# Side-chain changes in an antibody Fv modelled against a chlamydial single-stranded DNA-binding protein

A serine on a short loop, surrounded by residues from both antibody chains, marked the centre of this site. The target was the SSB domain of the single-stranded DNA-binding protein from Chlamydia muridarum. All structures and effects on binding described here came from computation, not experiment.

Target sequence: MLFGYLVGFLAADPEERMTSGGKRVVVLRLGVKSRVGSKDETVWCRCNIWNNRYDKMIPYLKKGSSVIVAGELSVESYMGRDGSPQASISVSVDTLKFNS

Starting antibody Fv: VH: EVQLVESGGGLVQPGGSLRLSCAASGFTLYNYDINWVRQAPGKGLEWVGEILERKLGGTTHYAESVKGRFTISRDDSKNSLYLQMNSLKTEDTAVYYCARDEFTTSGGREFLLGFDPWGQGTTVTVSS VL: DIVMTQTPLSLSVTPGQPASISCKSSQSLDDSSGRKKLNWVLQKPGQSPQRLIYEASKRSSGVPDRFSGSGSGTDFTLKISRVEAEDVGVYYCMQVLSEVTFGQGTKLEIK

Numbering runs sequentially along each chain. Antibody residues are marked VH or VL, and unmarked residues belong to the target.

In the starting model, Ser20 formed hydrogen bonds with VH Asn35, VH Asp101 and the backbone of VL Val100. VH Glu50 bonded to Thr19 and the backbone of Ser20 and Gly21. Nearby, acidic VH side chains surrounded Arg17, while CDR-H3 paired backbone to backbone with Glu16.

## VH Asp33Gly and Thr59Met

Together, VH Asp33Gly and Thr59Met were predicted to be harmless, and the starting design was retained. Glycine gave up a CDR-H1 salt bridge to Arg17, while methionine lay against Trp50 as threonine had. The remaining acids around Arg17 may have made that bridge dispensable.

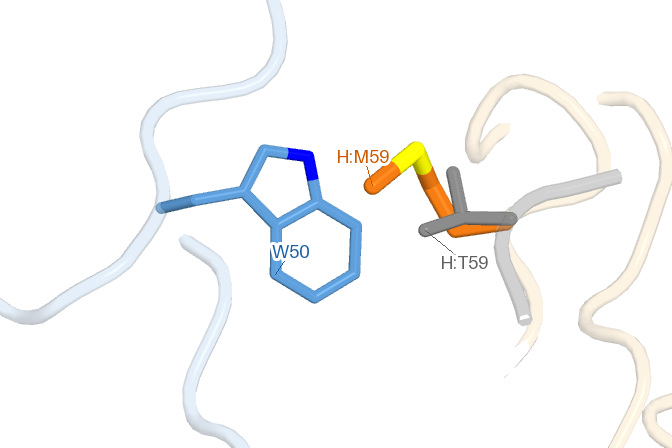
VH Thr59Met beside Trp50, with the old side chain in gray, the new one in orange and the target in blue. Dashes in these pictures mark polar contacts in a single prediction; the text follows the consensus of the predictions, so the two can differ.

## VH Glu53Asp, Arg54Lys, Lys55Gly and Arg109Lys

This variant was neither a better nor a poorer predicted binder than the start and was set aside. In CDR-H2, VH Asp53 bridged to Arg46 as well as Arg17, and VH Lys54 preserved the bridge to Glu76. VH Gly55 removed a positive charge beside Arg46 and hydrogen-bonded to Asn48 through its backbone. In CDR-H3, VH Lys109 touched Glu16 without arginine's salt bridge.

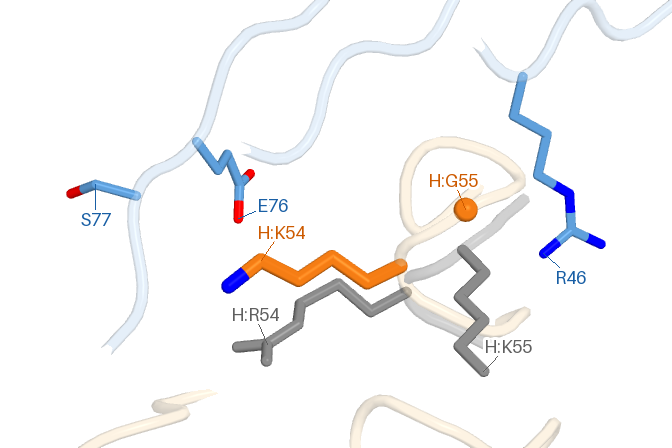
VH Lys55Gly and Arg54Lys with target residues Arg46, Glu76 and Ser77.

## VH Arg54Asn, Gly108Tyr and Glu110Asp with VL Glu99Leu

These changes were predicted to be harmless but were not kept. VH Asn54 reduced the Glu76 salt bridge to simple contact, whereas VH Tyr108 added packing against Pro14 and Glu15. The shorter VH Asp110 still reached Arg17, and VL Leu99 still met Gly21.

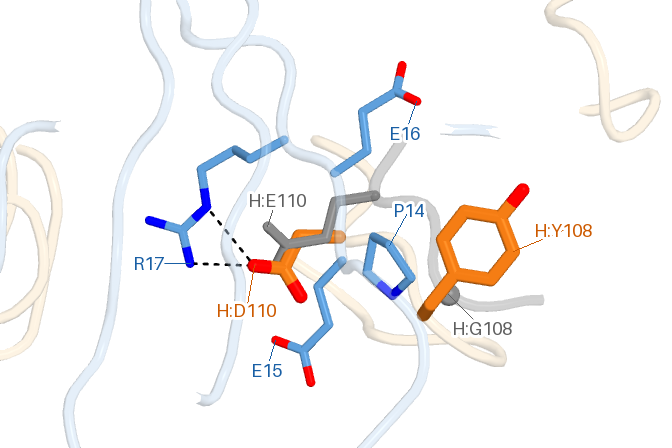
VH Glu110Asp and Gly108Tyr along the target from Pro14 to Arg17.

## VH Asp33Tyr, Glu50Asn and Phe103Glu with VL Glu99Thr

A far poorer predicted binder than the start resulted, and it was discarded. Its placement on the target was too uncertain to assign new contacts. The replaced side chains had supplied a salt bridge and aromatic packing at Arg17, hydrogen bonds from Thr19 to Gly21, and packing at Gly21. Any of these losses could have contributed.

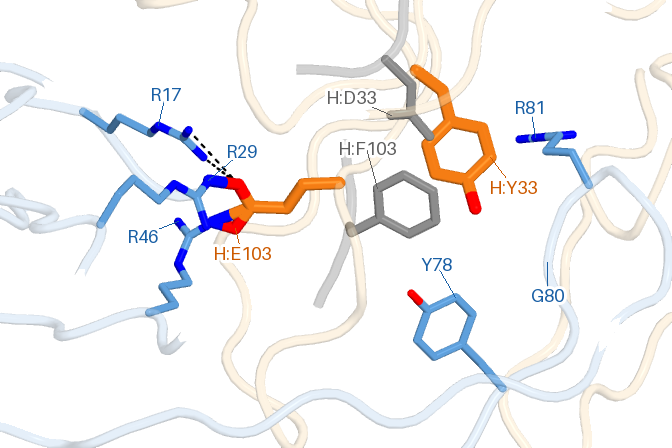
VH Phe103Glu and Asp33Tyr, with the old binder laid onto the new pose and target residues including Arg17, Arg46 and Tyr78.

## VH Asn35Leu, Leu52Ile and Gly108Tyr with VL Glu99Ser

Predicted binding was about unchanged, so the start remained the best design so far. VH Leu35, whose side chain cannot hydrogen-bond, only grazed Ser20, and the bond from VH Asp101 also disappeared. VH Ile52 maintained packing against Thr19 and Trp50. Possibly in compensation, VH Tyr108 covered Asp13 to Glu15 and VL Ser99 bonded to the Gly21 backbone.

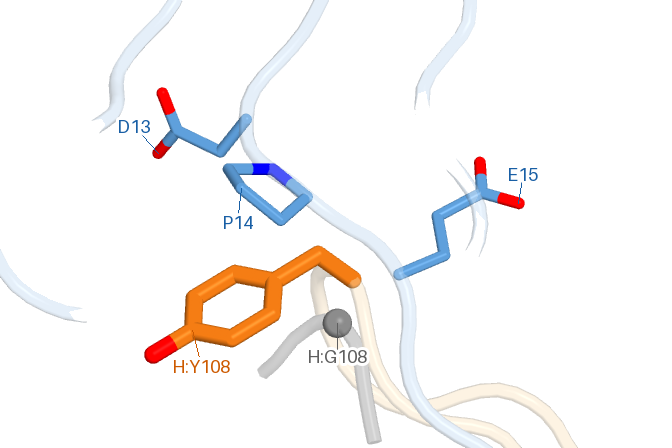
VH Gly108Tyr near Asp13, Pro14 and Glu15.

## VH Glu53Asp, Lys55Gly and Gly108Asn with VL Glu99Gln

This combination was a better predicted binder and became the best design so far. VH Gly55 again exchanged an approach between like charges at Arg46 for a backbone bond to Asn48. VH Asp53, VH Asn108 and VL Gln99 preserved their predecessors' contacts with Arg17, Glu16 and Gly21, respectively. VH Arg54 lost its Glu76 bridge and settled against Tyr78 and Ser88, and VH Tyr30 also met Tyr78.

Relief of repulsion plausibly contributed. However, VH Glu53Asp and Lys55Gly had already appeared in a neutral variant, so the gain could be assigned only to the whole set.

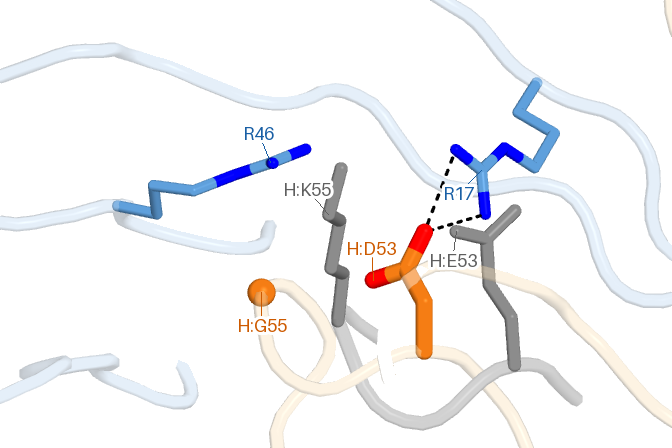
VH Lys55Gly and Glu53Asp with target residues Arg17 and Arg46.

## VH Glu110Ser with VL Gln99Glu

Against the new best design, this pair was predicted to be harmless and was not adopted. VH Ser110 lost the Arg17 salt bridge but kept the packing there and the backbone bond to Glu16, adding a hydrogen bond to Glu15. VL Glu99 rested against Gly21 like glutamine. A negative charge at VH position 110 thus seemed unnecessary.

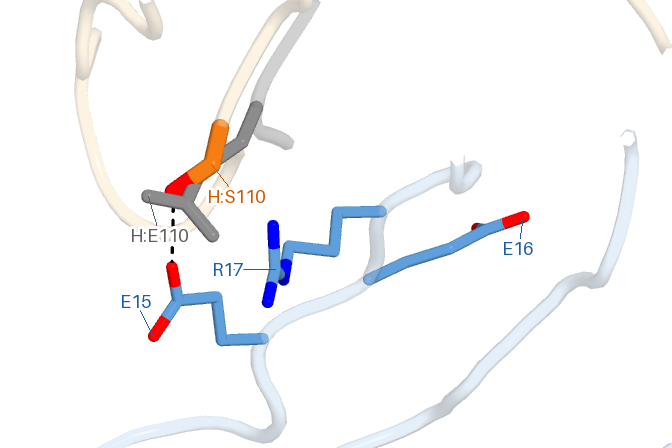
VH Glu110Ser beside Glu15, Glu16 and Arg17.

## VH Asp101Ser and Leu112Met

VH Asp101Ser and Leu112Met gave a comparable predicted binder and were not carried forward. Serine took over the hydrogen bond to Ser20, and methionine replaced leucine's packing against it. Each apparently supplied enough of the original chemistry.

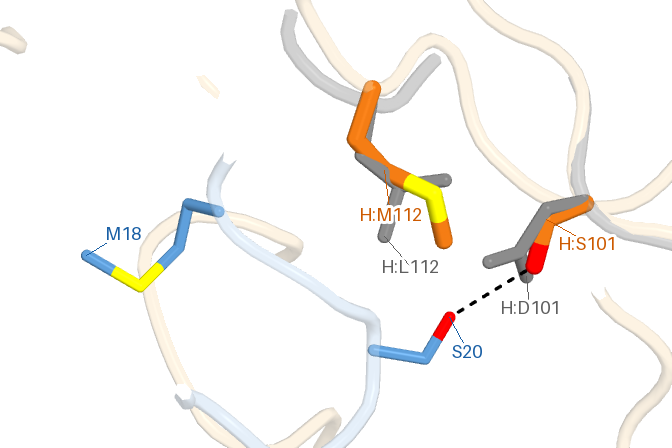
VH Leu112Met and Asp101Ser with target residues Met18 and Ser20.

## VH Phe103Tyr and Arg109Lys

The prediction for these CDR-H3 changes was neutral, leaving the best design so far in place. VH Tyr103 kept an aromatic ring against Arg17 and added a hydrogen bond to the Met18 backbone. VH Lys109 contacted Glu16 but lost the salt bridge, perhaps offsetting that addition.

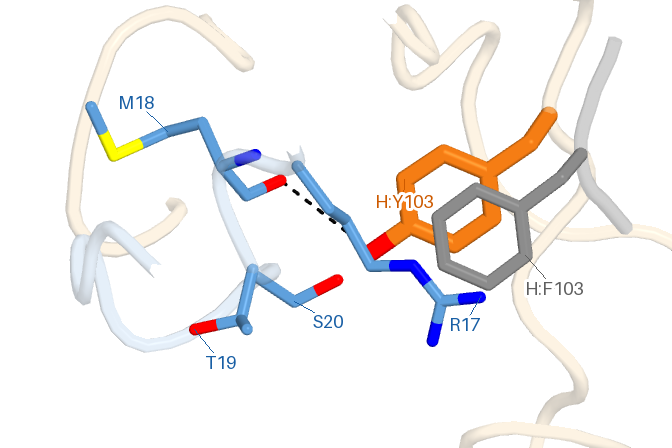
VH Phe103Tyr along the target from Arg17 to Ser20.

## VH Tyr30Lys, Glu50Asn, Asn108Lys and Arg109Asn

These changes were predicted to be very harmful and were dropped. No reliable arrangement of the complex emerged. The former residues had engaged Tyr78, the Ser20 loop and Glu16. VH Glu50Asn was shared with the earlier variant that could not be placed, suggesting that a shorter, neutral amide could not hold the loop as glutamate did, although it was never tested alone.

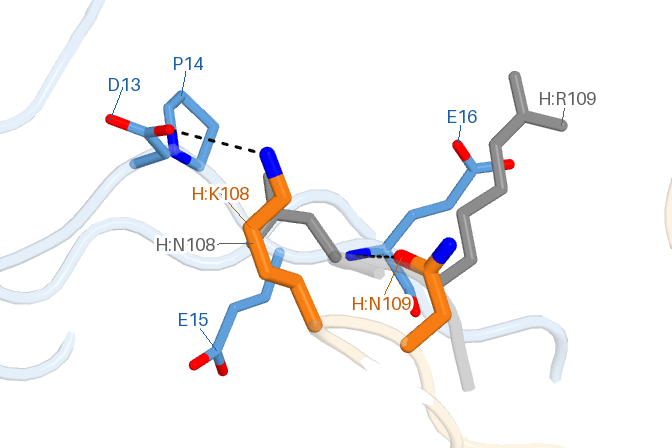
VH Asn108Lys and Arg109Asn with the target from Asp13 to Glu16.

## VH Phe103Tyr, Thr105Ser, Arg109Lys and Glu110Ser

A slightly better predicted binder came from this set, which was carried forward. VH Tyr103 again bonded to the Met18 backbone. VH Lys109 and VH Ser110 stayed against Glu16 and Arg17, respectively, without the former salt bridges, and VH position 105 had no lasting contact before or after. Apart from VH Thr105Ser, each change had appeared in neutral variants, and the contacts did not clearly explain the small gain.

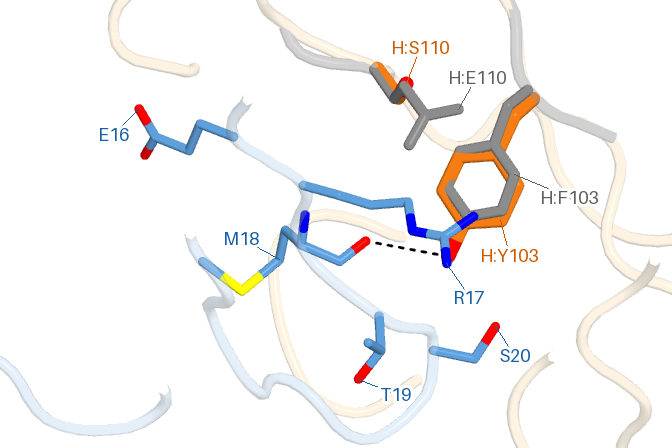
VH Glu110Ser and Phe103Tyr with the target from Glu16 to Ser20.

## VH Arg54Lys, Gly55Asp and Asn108Thr with VL Leu97Val

This variant was a poorer predicted binder than the best design so far and was rejected. VH Asp55 gained a salt bridge to Arg46 but lost glycine's bond to Asn48, while VH Lys54 lay against Glu76 instead of Tyr78 and Ser88. VH Arg74 lost its bridge to Glu76. VH Thr108 added a bond to the Pro14 backbone, and VL position 97 remained marginal at Met18. Disturbance around CDR-H2 may have outweighed the new charge pair.

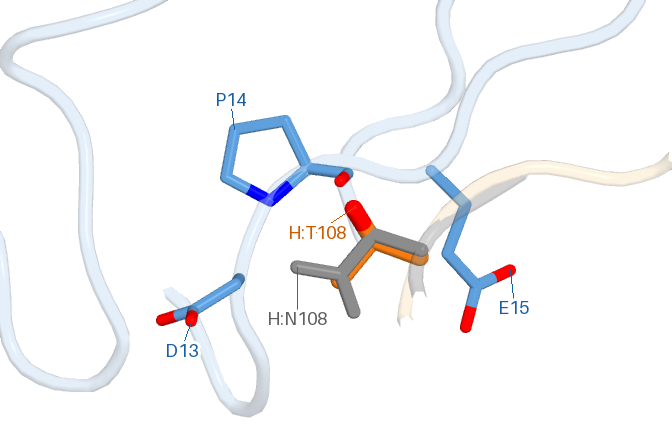
VH Asn108Thr near Asp13, Pro14 and Glu15.

## VH Tyr30Gly, Gly57Asn and Thr104Ile with VL Gln99Glu

Predicted to be harmless overall, these changes were not retained. VH Gly30 gave up the Tyr78 contact, while VH Asn57 made a hydrogen bond to Ser74, which glycine had only brushed. VH position 104 still lacked a stable partner, and VL Glu99 stayed against Gly21.

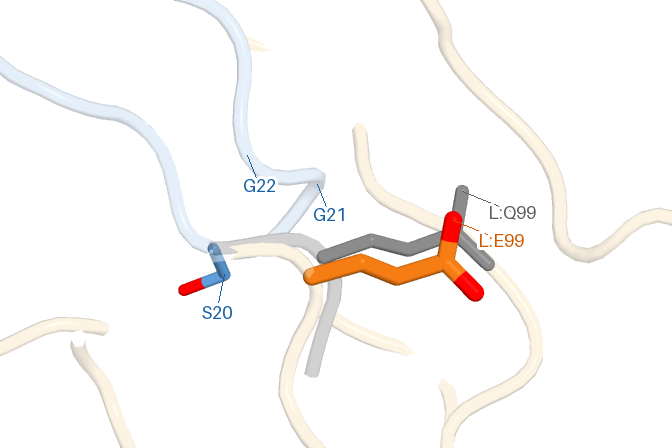
VL Gln99Glu beside Ser20, Gly21 and Gly22.

## VH Asn35Ser, Gly55His and Asp101Tyr with VL Ser98Tyr

The result was a far poorer predicted binder, which was discarded. VH Ser35 still bonded to Ser20, and VH His55 kept the Asn48 bond while engaging Arg46. VH Tyr101 bonded to the backbone from Met18 to Ser20, and VL Tyr98 remained peripheral. Packing at Tyr78 and Ser88 was lost, but the neutral preceding variant had lost it too. The contacts therefore explained little, though the larger rings may have strained the fit.

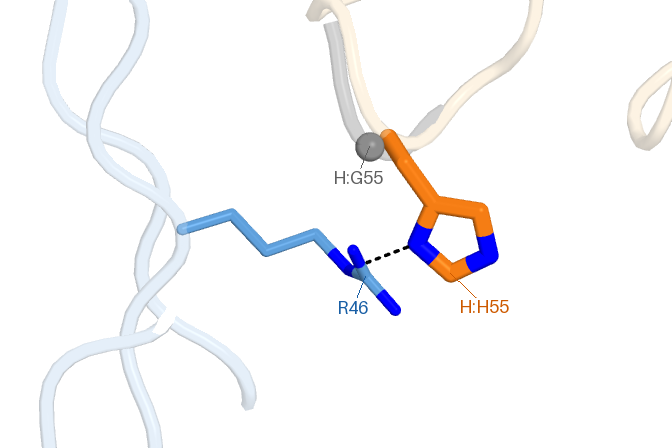
VH Gly55His beside Arg46.

## VH Tyr30Gly and Ser106Val

VH Tyr30Gly and Ser106Val were predicted to be helpful together and were kept. Glycine removed the CDR-H1 packing against Tyr78, and neither serine nor valine at VH position 106 held a steady contact. No new contact accounted for the gain. Altered loop conformation was one possibility, but neither change was isolated.

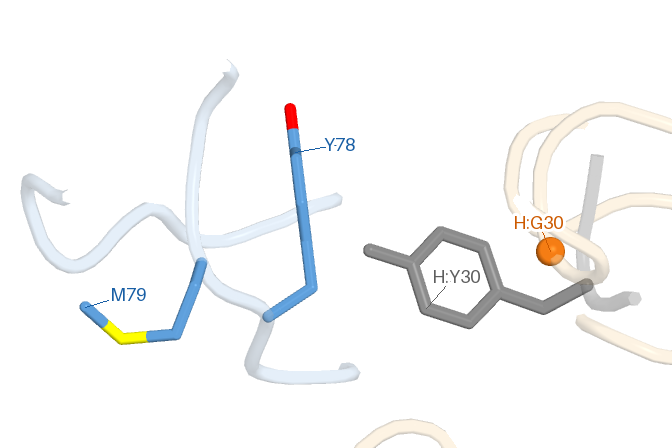
VH Tyr30Gly near Tyr78 and Met79.

## The final design and what the predictions favored

The last variant was the best overall and a far better predicted binder than the start. It carried VH Tyr30Gly, Glu53Asp, Lys55Gly, Phe103Tyr, Thr105Ser, Ser106Val, Gly108Asn, Arg109Lys and Glu110Ser, together with VL Glu99Gln.

Final sequence: VH: EVQLVESGGGLVQPGGSLRLSCAASGFTLGNYDINWVRQAPGKGLEWVGEILDRGLGGTTHYAESVKGRFTISRDDSKNSLYLQMNSLKTEDTAVYYCARDEYTSVGNKSFLLGFDPWGQGTTVTVSS VL: DIVMTQTPLSLSVTPGQPASISCKSSQSLDDSSGRKKLNWVLQKPGQSPQRLIYEASKRSSGVPDRFSGSGSGTDFTLKISRVEAEDVGVYYCMQVLSQVTFGQGTKLEIK

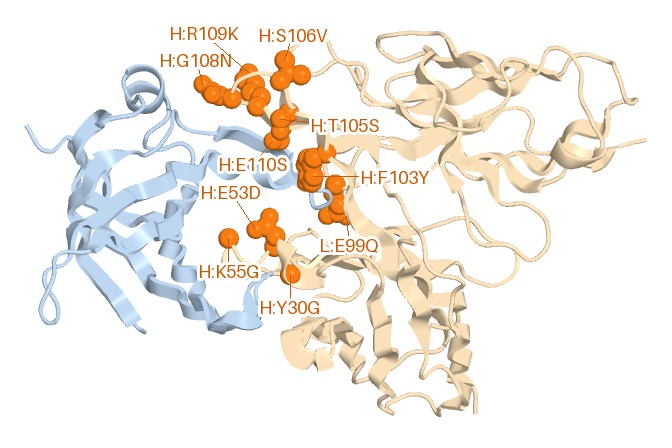
The final complex, with the target in pale blue, the binder in pale orange and side chains that differ from the start as orange spheres.

The predictions favored a close hold on the Ser20 loop. VH Glu50, small polar side chains at VH positions 35 and 101, and the VL Val100 backbone supplied hydrogen bonds, while VH Trp47, Leu112 and Phe115 supplied packing. At Arg17, the favored design offered acids at VH positions 33 and 53 and an aromatic ring at VH position 103, though not every salt bridge was needed. VH positions 108 and 110 held Glu16 through their backbones and tolerated varied side chains. In CDR-H2, the preferred arrangement placed leucines at VH positions 52 and 56 against Trp50, arginine at VH position 54 against Tyr78 and Ser88, and glycine at VH position 55 beside Asn48.

The predictions argued against VH Glu50Asn, a bulky ring at VH position 101, and aspartate or histidine at VH position 55, although each was seen only alongside other changes. Extra hydrogen bonds or salt bridges did not by themselves make a better predicted binder.